A minibinder against a ubiquitin-like protein from Myrtoideae

A phenylalanine on a surface loop was the landmark of this site on a ubiquitin-like protein from Myrtoideae, possibly one domain of a longer chain. Binding here was predicted from computed structures, and nothing was measured experimentally.

Target sequence: MFHFSYCHFSMLTQIQVKTLTGKTVVIEVERSETVHNVKDIIQYREGIPMDQQKLIFAGKELKNGFRTLAEYDVDNESVLHLDICRTGKRKESVGLEHHGISIS

Starting minibinder, 88 residues: EPIELTEEEEEFIEENDDKLFKLVRVFAELAKRGVPDEVLEELLNENFSEEEFKYLKRFAEYSYENRREKGKEGYEAMRRIVNRRLAQ

In silico complex, binder last:
Amino acid sequence: MFHFSYCHFSMLTQIQVKTLTGKTVVIEVERSETVHNVKDIIQYREGIPMDQQKLIFAGKELKNGFRTLAEYDVDNESVLHLDICRTGKRKESVGLEHHGISIS
Amino acid sequence: EPIELTEEEEEFIEENDDKLFKLVRVFAELAKRGVPDEVLEELLNENFSEEEFKYLKRFAEYSYENRREKGKEGYEAMRRIVNRRLAQ
Repeated sequence: MFHFSYCHFSMLTQIQVKTLTGKTVVIEVERSETVHNVKDIIQYREGIPMDQQKLIFAGKELKNGFRTLAEYDVDNESVLHLDICRTGKRKESVGLEHHGISIS
Repeated sequence: EPIELTEEEEEFIEENDDKLFKLVRVFAELAKRGVPDEVLEELLNENFSEEEFKYLKRFAEYSYENRREKGKEGYEAMRRIVNRRLAQ
């Protein structure tokens, strides 16, 4: 019987994302998840747009959102700090309008 | 076998992280709708300089090979277009 071996739920790690307001968001994800996917979860749960999220682990900003948590050495019970950066990045979605395409 | 990025390639991705993420999502959607590759290439031309296409090639290879499930269609479309462009 391979039930446990095929259930990937037990492969999840638990990370804590702490905000400057003192709130802690606990997220269960595989270490193979990308930083972008973590930011997507935070956006879903907390309403913070992904392009305003700065995630910091061990004093280093996780700037390559295409890297996985494993590639950044984030593991079970790691604590990440979320800083909210209100940038003017909303303009990046408008550079394609002459083709009738808009991205946000 | 994981693809390793050079420091310069890593810096390019870091500097363009949000733009690349948005473009991959657009590529996945537009390719699914059957949008011609020429239109997708124009999107790249409007967002990156000619000299940056070598970095786009590495980004597309890295992301395609290192992804397990989601988004492969967008990375594949980008890889296809960039490889064709650089083969010219």

That phenylalanine, target Phe66, was surrounded by binder Ile13, Leu20, Phe21, Phe59, Tyr62, Arg67 and Tyr75. The binder's first helix ran past the loop and target His36, and parts of its first two helices met the target's C-terminal tail. Every mutation below was in the binder, and each mutant was made from and compared with the baseline, the best design so far.

For mutant 1, carrying p.Glu10Arg, p.Glu14Lys and p.Phe21Asp, predicted binding deteriorated sharply. All three sat in helix 1. Glu10 had hydrogen-bonded to target Asn64 and formed a salt bridge with target Arg67, Glu14 had rested against target Lys63 and Asn64, and Phe21 against target His36, Met50 and Phe66. The mutant could not be placed reliably. Positive charges beside basic residues and an acid in a largely nonpolar patch were all plausible causes.

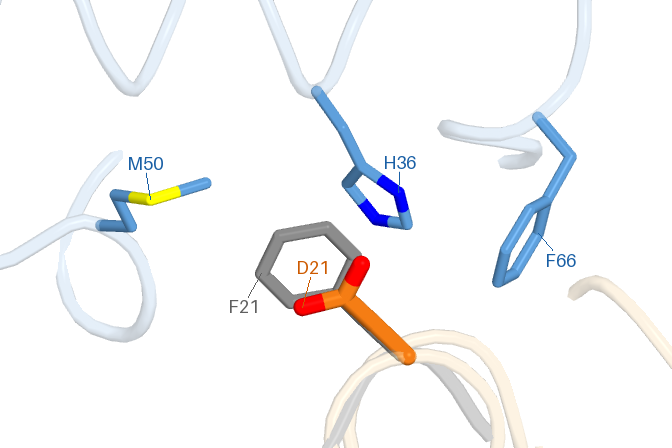
p.Phe21Asp laid onto the baseline pose, with the old side chain in gray, the new one in orange and target His36, Met50 and Phe66 in blue. In every panel, a dashed line is a polar contact in that particular model; the text goes by what most predictions agree on, which may be fewer bonds.

The predicted change in binding for p.Ile13Val was negligible. Valine, one carbon shorter, kept this helix 1 position against target Asn64 and Phe66, and binder Glu29 picked up target Ile103. The extra carbon seemed dispensable, but with no gain the baseline stayed.

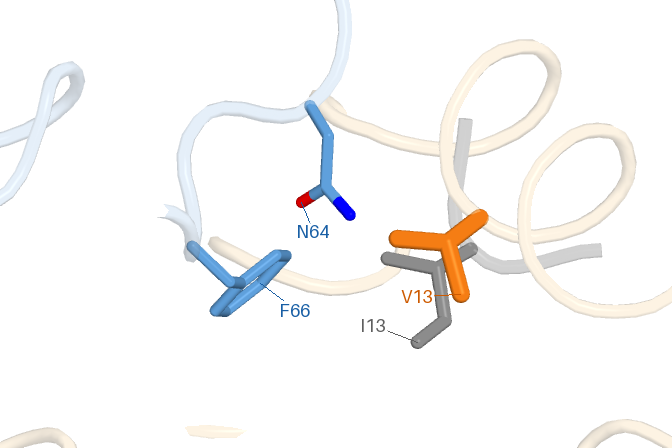
p.Ile13Val with target Asn64 and Phe66.

Relative to the baseline, the combination of p.Asp18Leu, p.Leu20Val and p.Lys22Ser in helix 1 was predicted to bind far worse. Leu18 lay against target Met50 and Asp51, removing a charge that had sat close to target Asp51 and Glu92. Val20 still reached target Phe66, and position 22 remained marginal. However, binder Asp17 lost target His36 and binder Phe21 lost target Met50. Those losses may have outweighed the relief of repulsion, though no single mutation could be blamed.

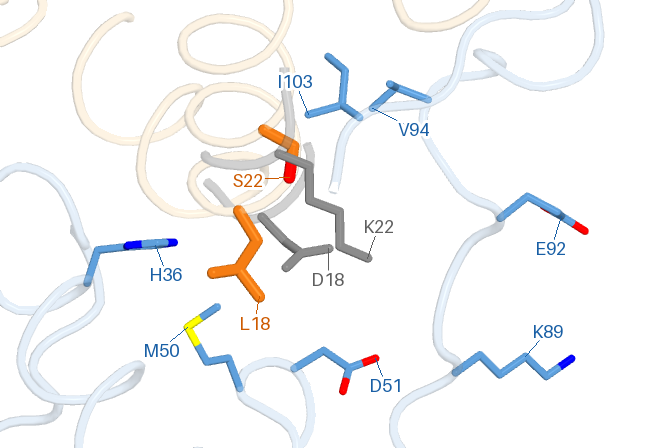
p.Asp18Leu and p.Lys22Ser with target residues including His36, Met50, Asp51 and Glu92.

Modelled binding after p.Asp17Thr was far worse than that of the baseline, and the pose became uncertain. From helix 1, the aspartate had hydrogen-bonded to both target His36 and the backbone of target Gly65. Threonine's shorter, branched side chain probably could not span the two.

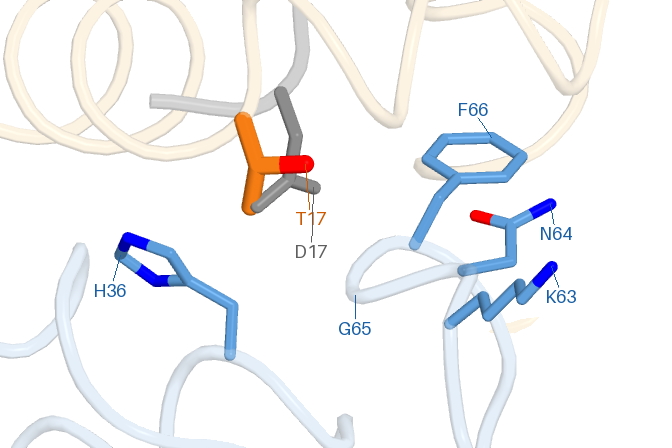
p.Asp17Thr with target His36, Asn64, Gly65 and Phe66.

On its own, p.Glu10Arg yielded a binder expected to grip the target far less firmly. No dependable pose emerged. The mutation replaced the acidic partner of target Arg67 with a like charge and removed the carboxylate that had bonded to target Asn64. This change alone could have accounted for mutant 1.

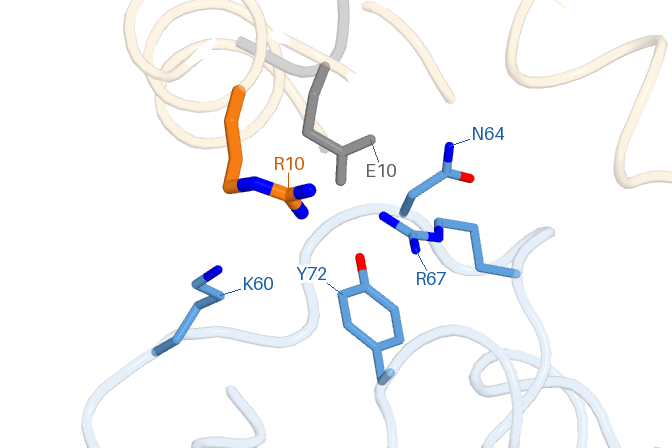
p.Glu10Arg with target Lys60, Asn64, Arg67 and Tyr72.

For p.Tyr62Met, in helix 3, the predicted outcome was a loss of affinity. Tyrosine had leaned on target Phe66 and hydrogen-bonded to target Glu71, whereas methionine only grazed target Asn64 and Phe66. Binder Glu10 also lay less closely against target Asn64, and new contacts with the tail did not compensate. The ring, the hydroxyl or both had apparently been useful.

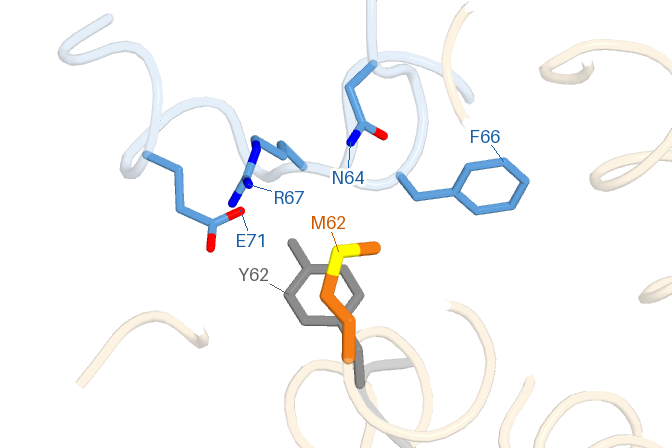
p.Tyr62Met with target Asn64, Phe66, Arg67 and Glu71.

For the mutant combining p.Glu10Arg, p.Asp17Met and p.Lys22Gln, computed binding fell steeply, leaving no trustworthy complex. Methionine could not reproduce the hydrogen bonds of Asp17, while Lys22 had hardly met the target. Since p.Glu10Arg was already damaging alone, little could be learned about the other two.

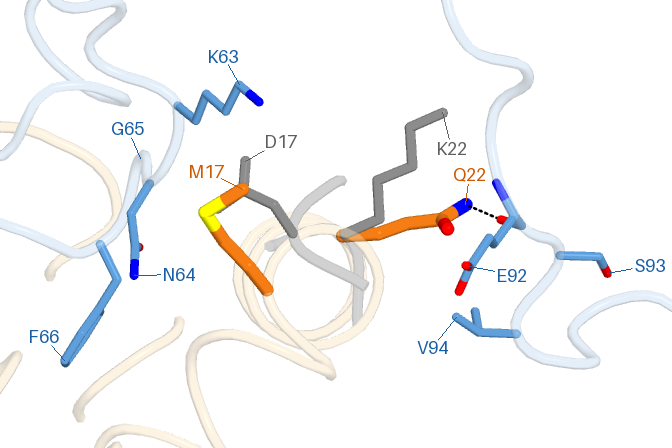
p.Asp17Met and p.Lys22Gln with target residues including Gly65, Phe66, Glu92 and Val94.

The predicted change for p.Glu10Ile with p.Leu43Val and p.Glu46Asp was a large decrease in binding. Isoleucine offered nothing polar to target Asn64 or Arg67. The other two mutations shortened helix 2 side chains that had reached the tail, Leu43 at target Leu96 and Glu46 through a hydrogen bond to target His98. The placement was unreliable, and the three effects could not be separated.

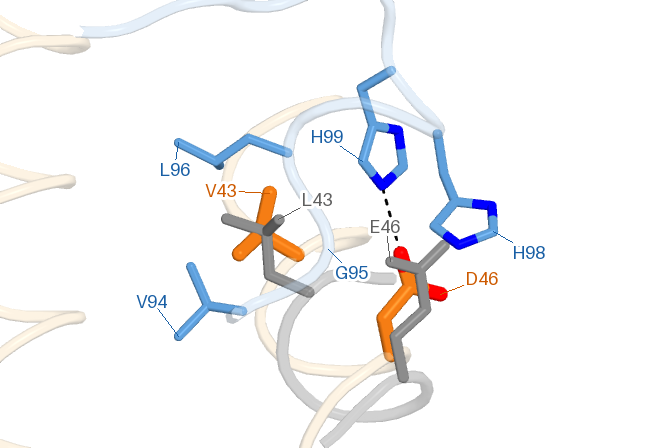
p.Leu43Val and p.Glu46Asp with target Val94, Gly95, Leu96, His98 and His99.

Against the baseline, p.Glu10Gly was predicted to bind far worse, again without a settled pose. Glycine introduced neither bulk nor positive charge, so repulsion could not explain every loss at this position. The common factor appeared to be the missing glutamate and its bonds to target Asn64 and Arg67, although glycine might also have loosened the helix.

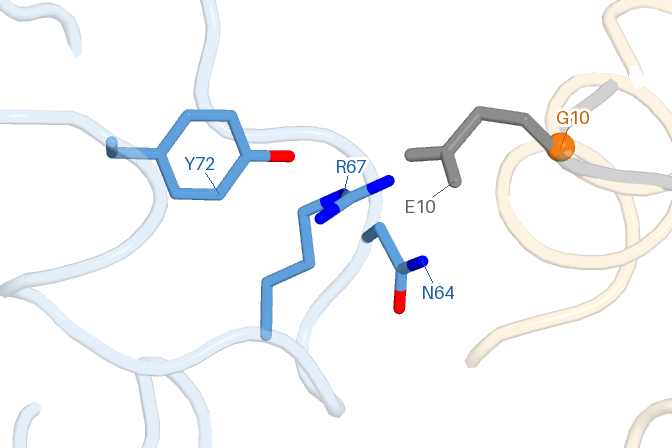
p.Glu10Gly laid onto the baseline pose, with target Asn64, Arg67 and Tyr72.

Predicted binding after p.Asp17Asn was on par with that of the baseline. Asparagine kept the hydrogen bond to target His36, exchanged the backbone bond at target Gly65 for one at target Lys63, and touched target Phe66. Binder Lys70 also gained a salt bridge with target Asp40. Taken with the threonine result, this suggested that shape and hydrogen bonding mattered more here than charge. Asp17 was retained.

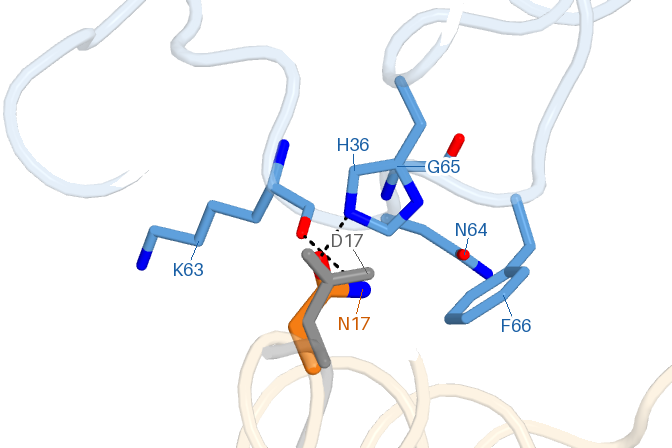
p.Asp17Asn with target His36, Lys63, Gly65 and Phe66.

In helix 2, p.Glu42Phe produced a binder with a weaker modelled grip on the target. Glutamate had only brushed target His99, and the new ring settled against target His98 and His99. Meanwhile binder Val26 lost target Ile103 and binder Arg67 lost target Thr34. The added contact at the tail may have come at the expense of the fit elsewhere.

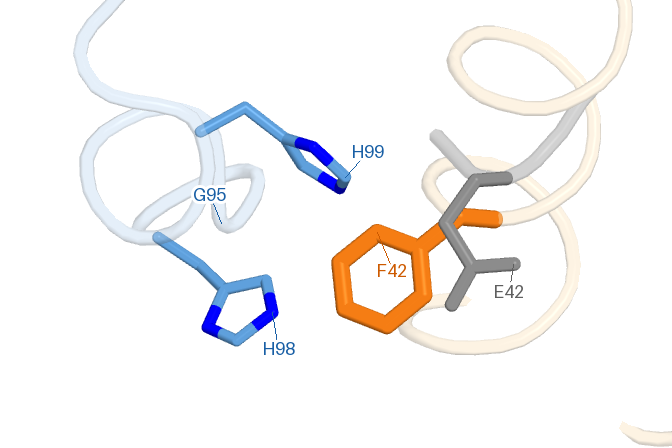
p.Glu42Phe with target Gly95, His98 and His99.

For p.Glu10Thr with p.Phe21Ile and p.Val26Met, the predicted outcome was a large loss of affinity, with the binder's position unresolved. Isoleucine removed the ring lying among target His36, Met50 and Phe66, and methionine lengthened the helix 1 side chain facing target Ile103. Losing Glu10 could have been enough, so neither hydrophobic swap had a clean test.

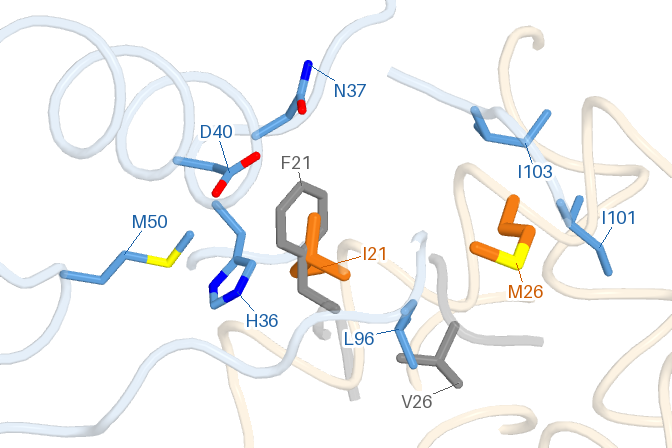
p.Phe21Ile and p.Val26Met with target residues including His36, Met50, Leu96 and Ile103.

For the p.Ser63Gly mutant, predicted binding worsened greatly, and no convincing pose remained. Ser63, in helix 3, had made only glancing contact with target Phe66, so the contacts did not explain the result. Glycine may have destabilized a helix that presented several side chains to the target loop.

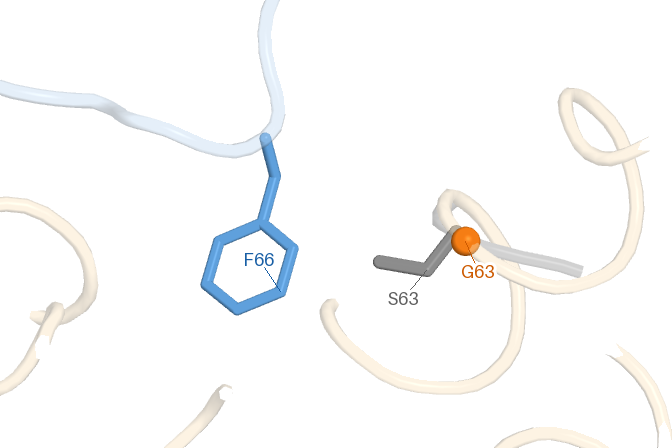
p.Ser63Gly laid onto the baseline pose, with target Phe66.

The computed change in binding for p.Phe21Tyr was an increase. Tyrosine lay against target His36, Met50 and Phe66, just as phenylalanine had. Its hydroxyl might have suited the partly polar edge of this patch, but no new hydrogen bond appeared and the contacts left the gain unexplained. This mutant became the baseline, and Tyr21 was carried forward.

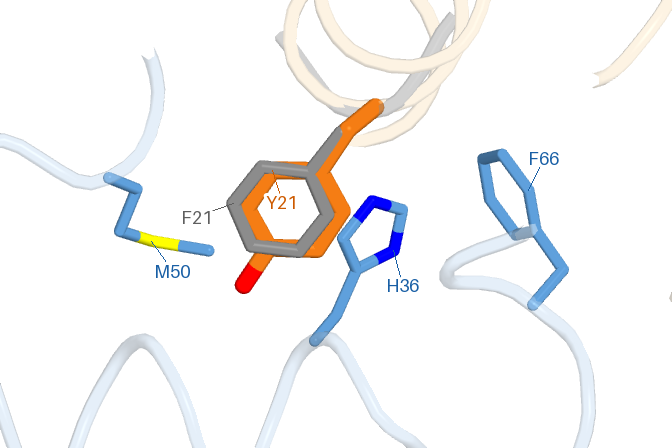
p.Phe21Tyr with target His36, Met50 and Phe66.

Compared with the new baseline, p.Asp17Leu was predicted to bind far worse and could not be positioned with confidence. Leucine branches at the same carbon as aspartate and asparagine, but its side chain cannot hydrogen-bond to target His36 or the loop backbone. Shape alone therefore seemed insufficient.

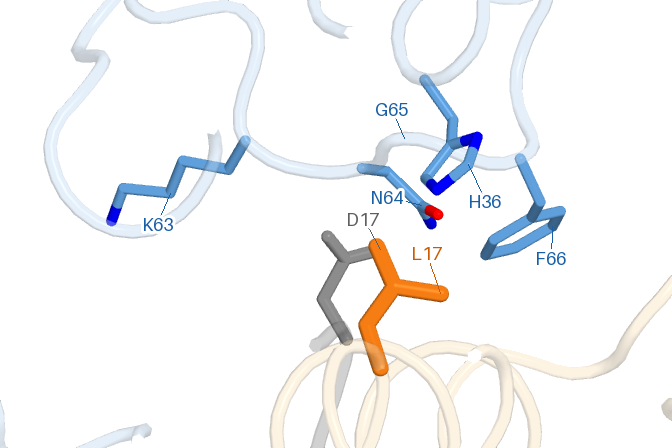
p.Asp17Leu with target His36, Lys63, Gly65 and Phe66.

After p.Ile13Val, p.Leu43Ile and p.Tyr62Phe together, expected binding roughly matched that of the baseline. Val13 kept target Asn64 and Phe66, and position 43 shifted from target Leu96 to His99. Phe62 gave up the hydrogen bond to target Glu71 and rested on target Arg67, which also gained a salt bridge from binder Glu4. Set beside p.Tyr62Met, this hinted that the ring mattered more than the hydroxyl, though the other mutations could have masked a cost. None was kept.

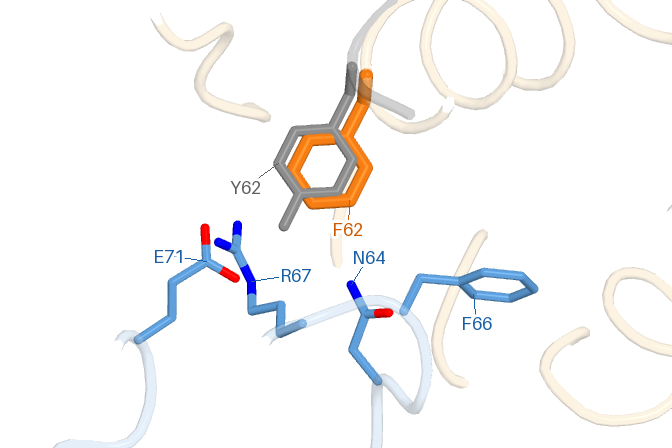
p.Tyr62Phe with target Asn64, Phe66, Arg67 and Glu71.

The helix 1 trio p.Lys19Gln, p.Arg25Tyr and p.Leu30Ser gave a binder predicted to hold the target about as firmly as the baseline. Gln19 skimmed target Val94, where lysine had lacked a steady partner. Tyr25 gained target Ile103, while Ser30 gave up most of leucine's contact with target Ile101. Binder Lys22 settled against the tail, and binder Tyr21 lost target Phe66. Gains and losses may have cancelled, and the baseline stood.

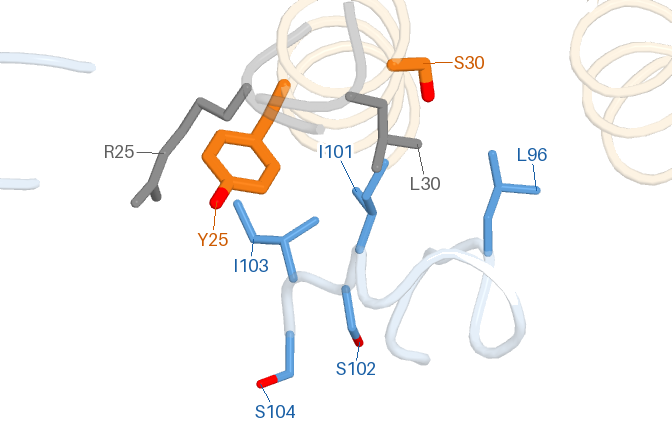
p.Leu30Ser and p.Arg25Tyr with target Leu96, Ile101, Ser102, Ile103 and Ser104.

For p.Asp18Ser with p.Tyr62Phe and p.Ser63Met, the predicted outcome was a gain of affinity. Ser18 withdrew a negative charge from beside target Asp51 and scarcely touched it. Phe62 again traded target Glu71 for target Arg67, and binder Arg68 formed a salt bridge with that glutamate. Met63 lay against target Phe66, which serine had only skimmed, although binder Tyr75 lost that ring. Less repulsion and a new nonpolar contact were both plausible benefits, but no mutation was isolated. All three entered the baseline.

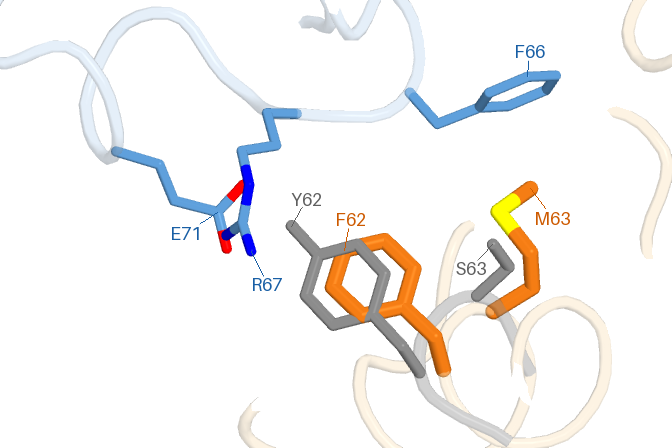
p.Tyr62Phe and p.Ser63Met with target Phe66, Arg67 and Glu71.

Relative to that baseline, p.Leu20Phe was predicted to bind worse. Like leucine, the new ring contacted target Phe66, but binder Ile13 lost both target Asn64 and Phe66. Binder Glu10 lay closer against target Arg67, without making up the difference. The larger side chain probably crowded the space around the loop, and Leu20 was kept.

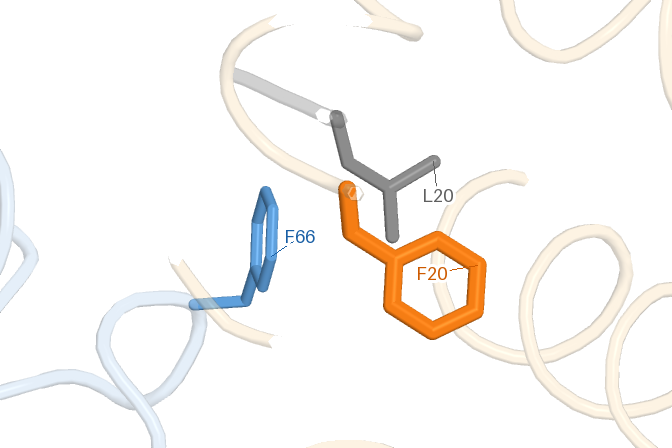
p.Leu20Phe with target Phe66.

The best design overall carried p.Asp18Ser, p.Phe21Tyr, p.Tyr62Phe and p.Ser63Met. It was predicted to bind far better than the starting design, with a confidently modelled interface.

Final sequence: EPIELTEEEEEFIEENDSKLYKLVRVFAELAKRGVPDEVLEELLNENFSEEEFKYLKRFAEFMYENRREKGKEGYEAMRRIVNRRLAQ

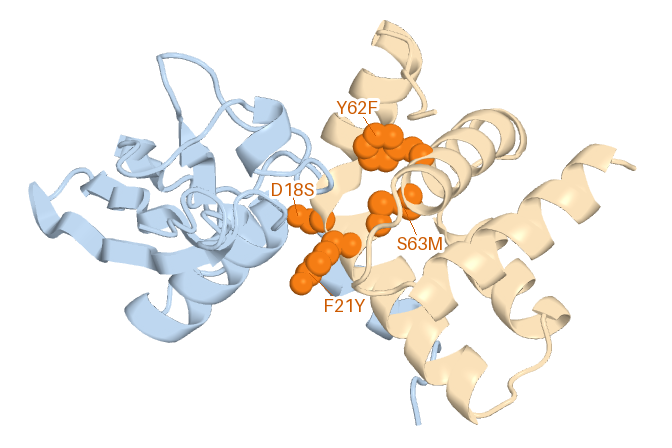
The final complex, with the target in pale blue, the binder in pale orange and side chains that differ from the start as orange spheres.

The predictions favored a fitted hydrophobic enclosure for target Phe66, built from binder Ile13, Leu20, Tyr21, Phe59 and Met63. Valine served equally at position 13, and tyrosine beat phenylalanine at position 21, where the ring also met target His36 and Met50. An aromatic residue appeared to suit position 62, beside target Arg67, and binder Arg68 bonded to target Glu71 and the Phe66 backbone.

Two polar positions in binder helix 1 were especially sensitive. The predictions favored glutamate at position 10, facing target Asn64 and Arg67, and aspartate or asparagine at position 17, linking target His36 to the loop backbone. A small neutral residue at position 18, near target Asp51, had support only in combination, as did Met63. Changes facing the target's tail brought no predicted gain.

The changes to avoid, by these predictions, were replacing Glu10, putting threonine or a nonpolar residue at position 17, adding aromatic bulk at position 20 or 42, and placing methionine at position 62 or glycine at position 63.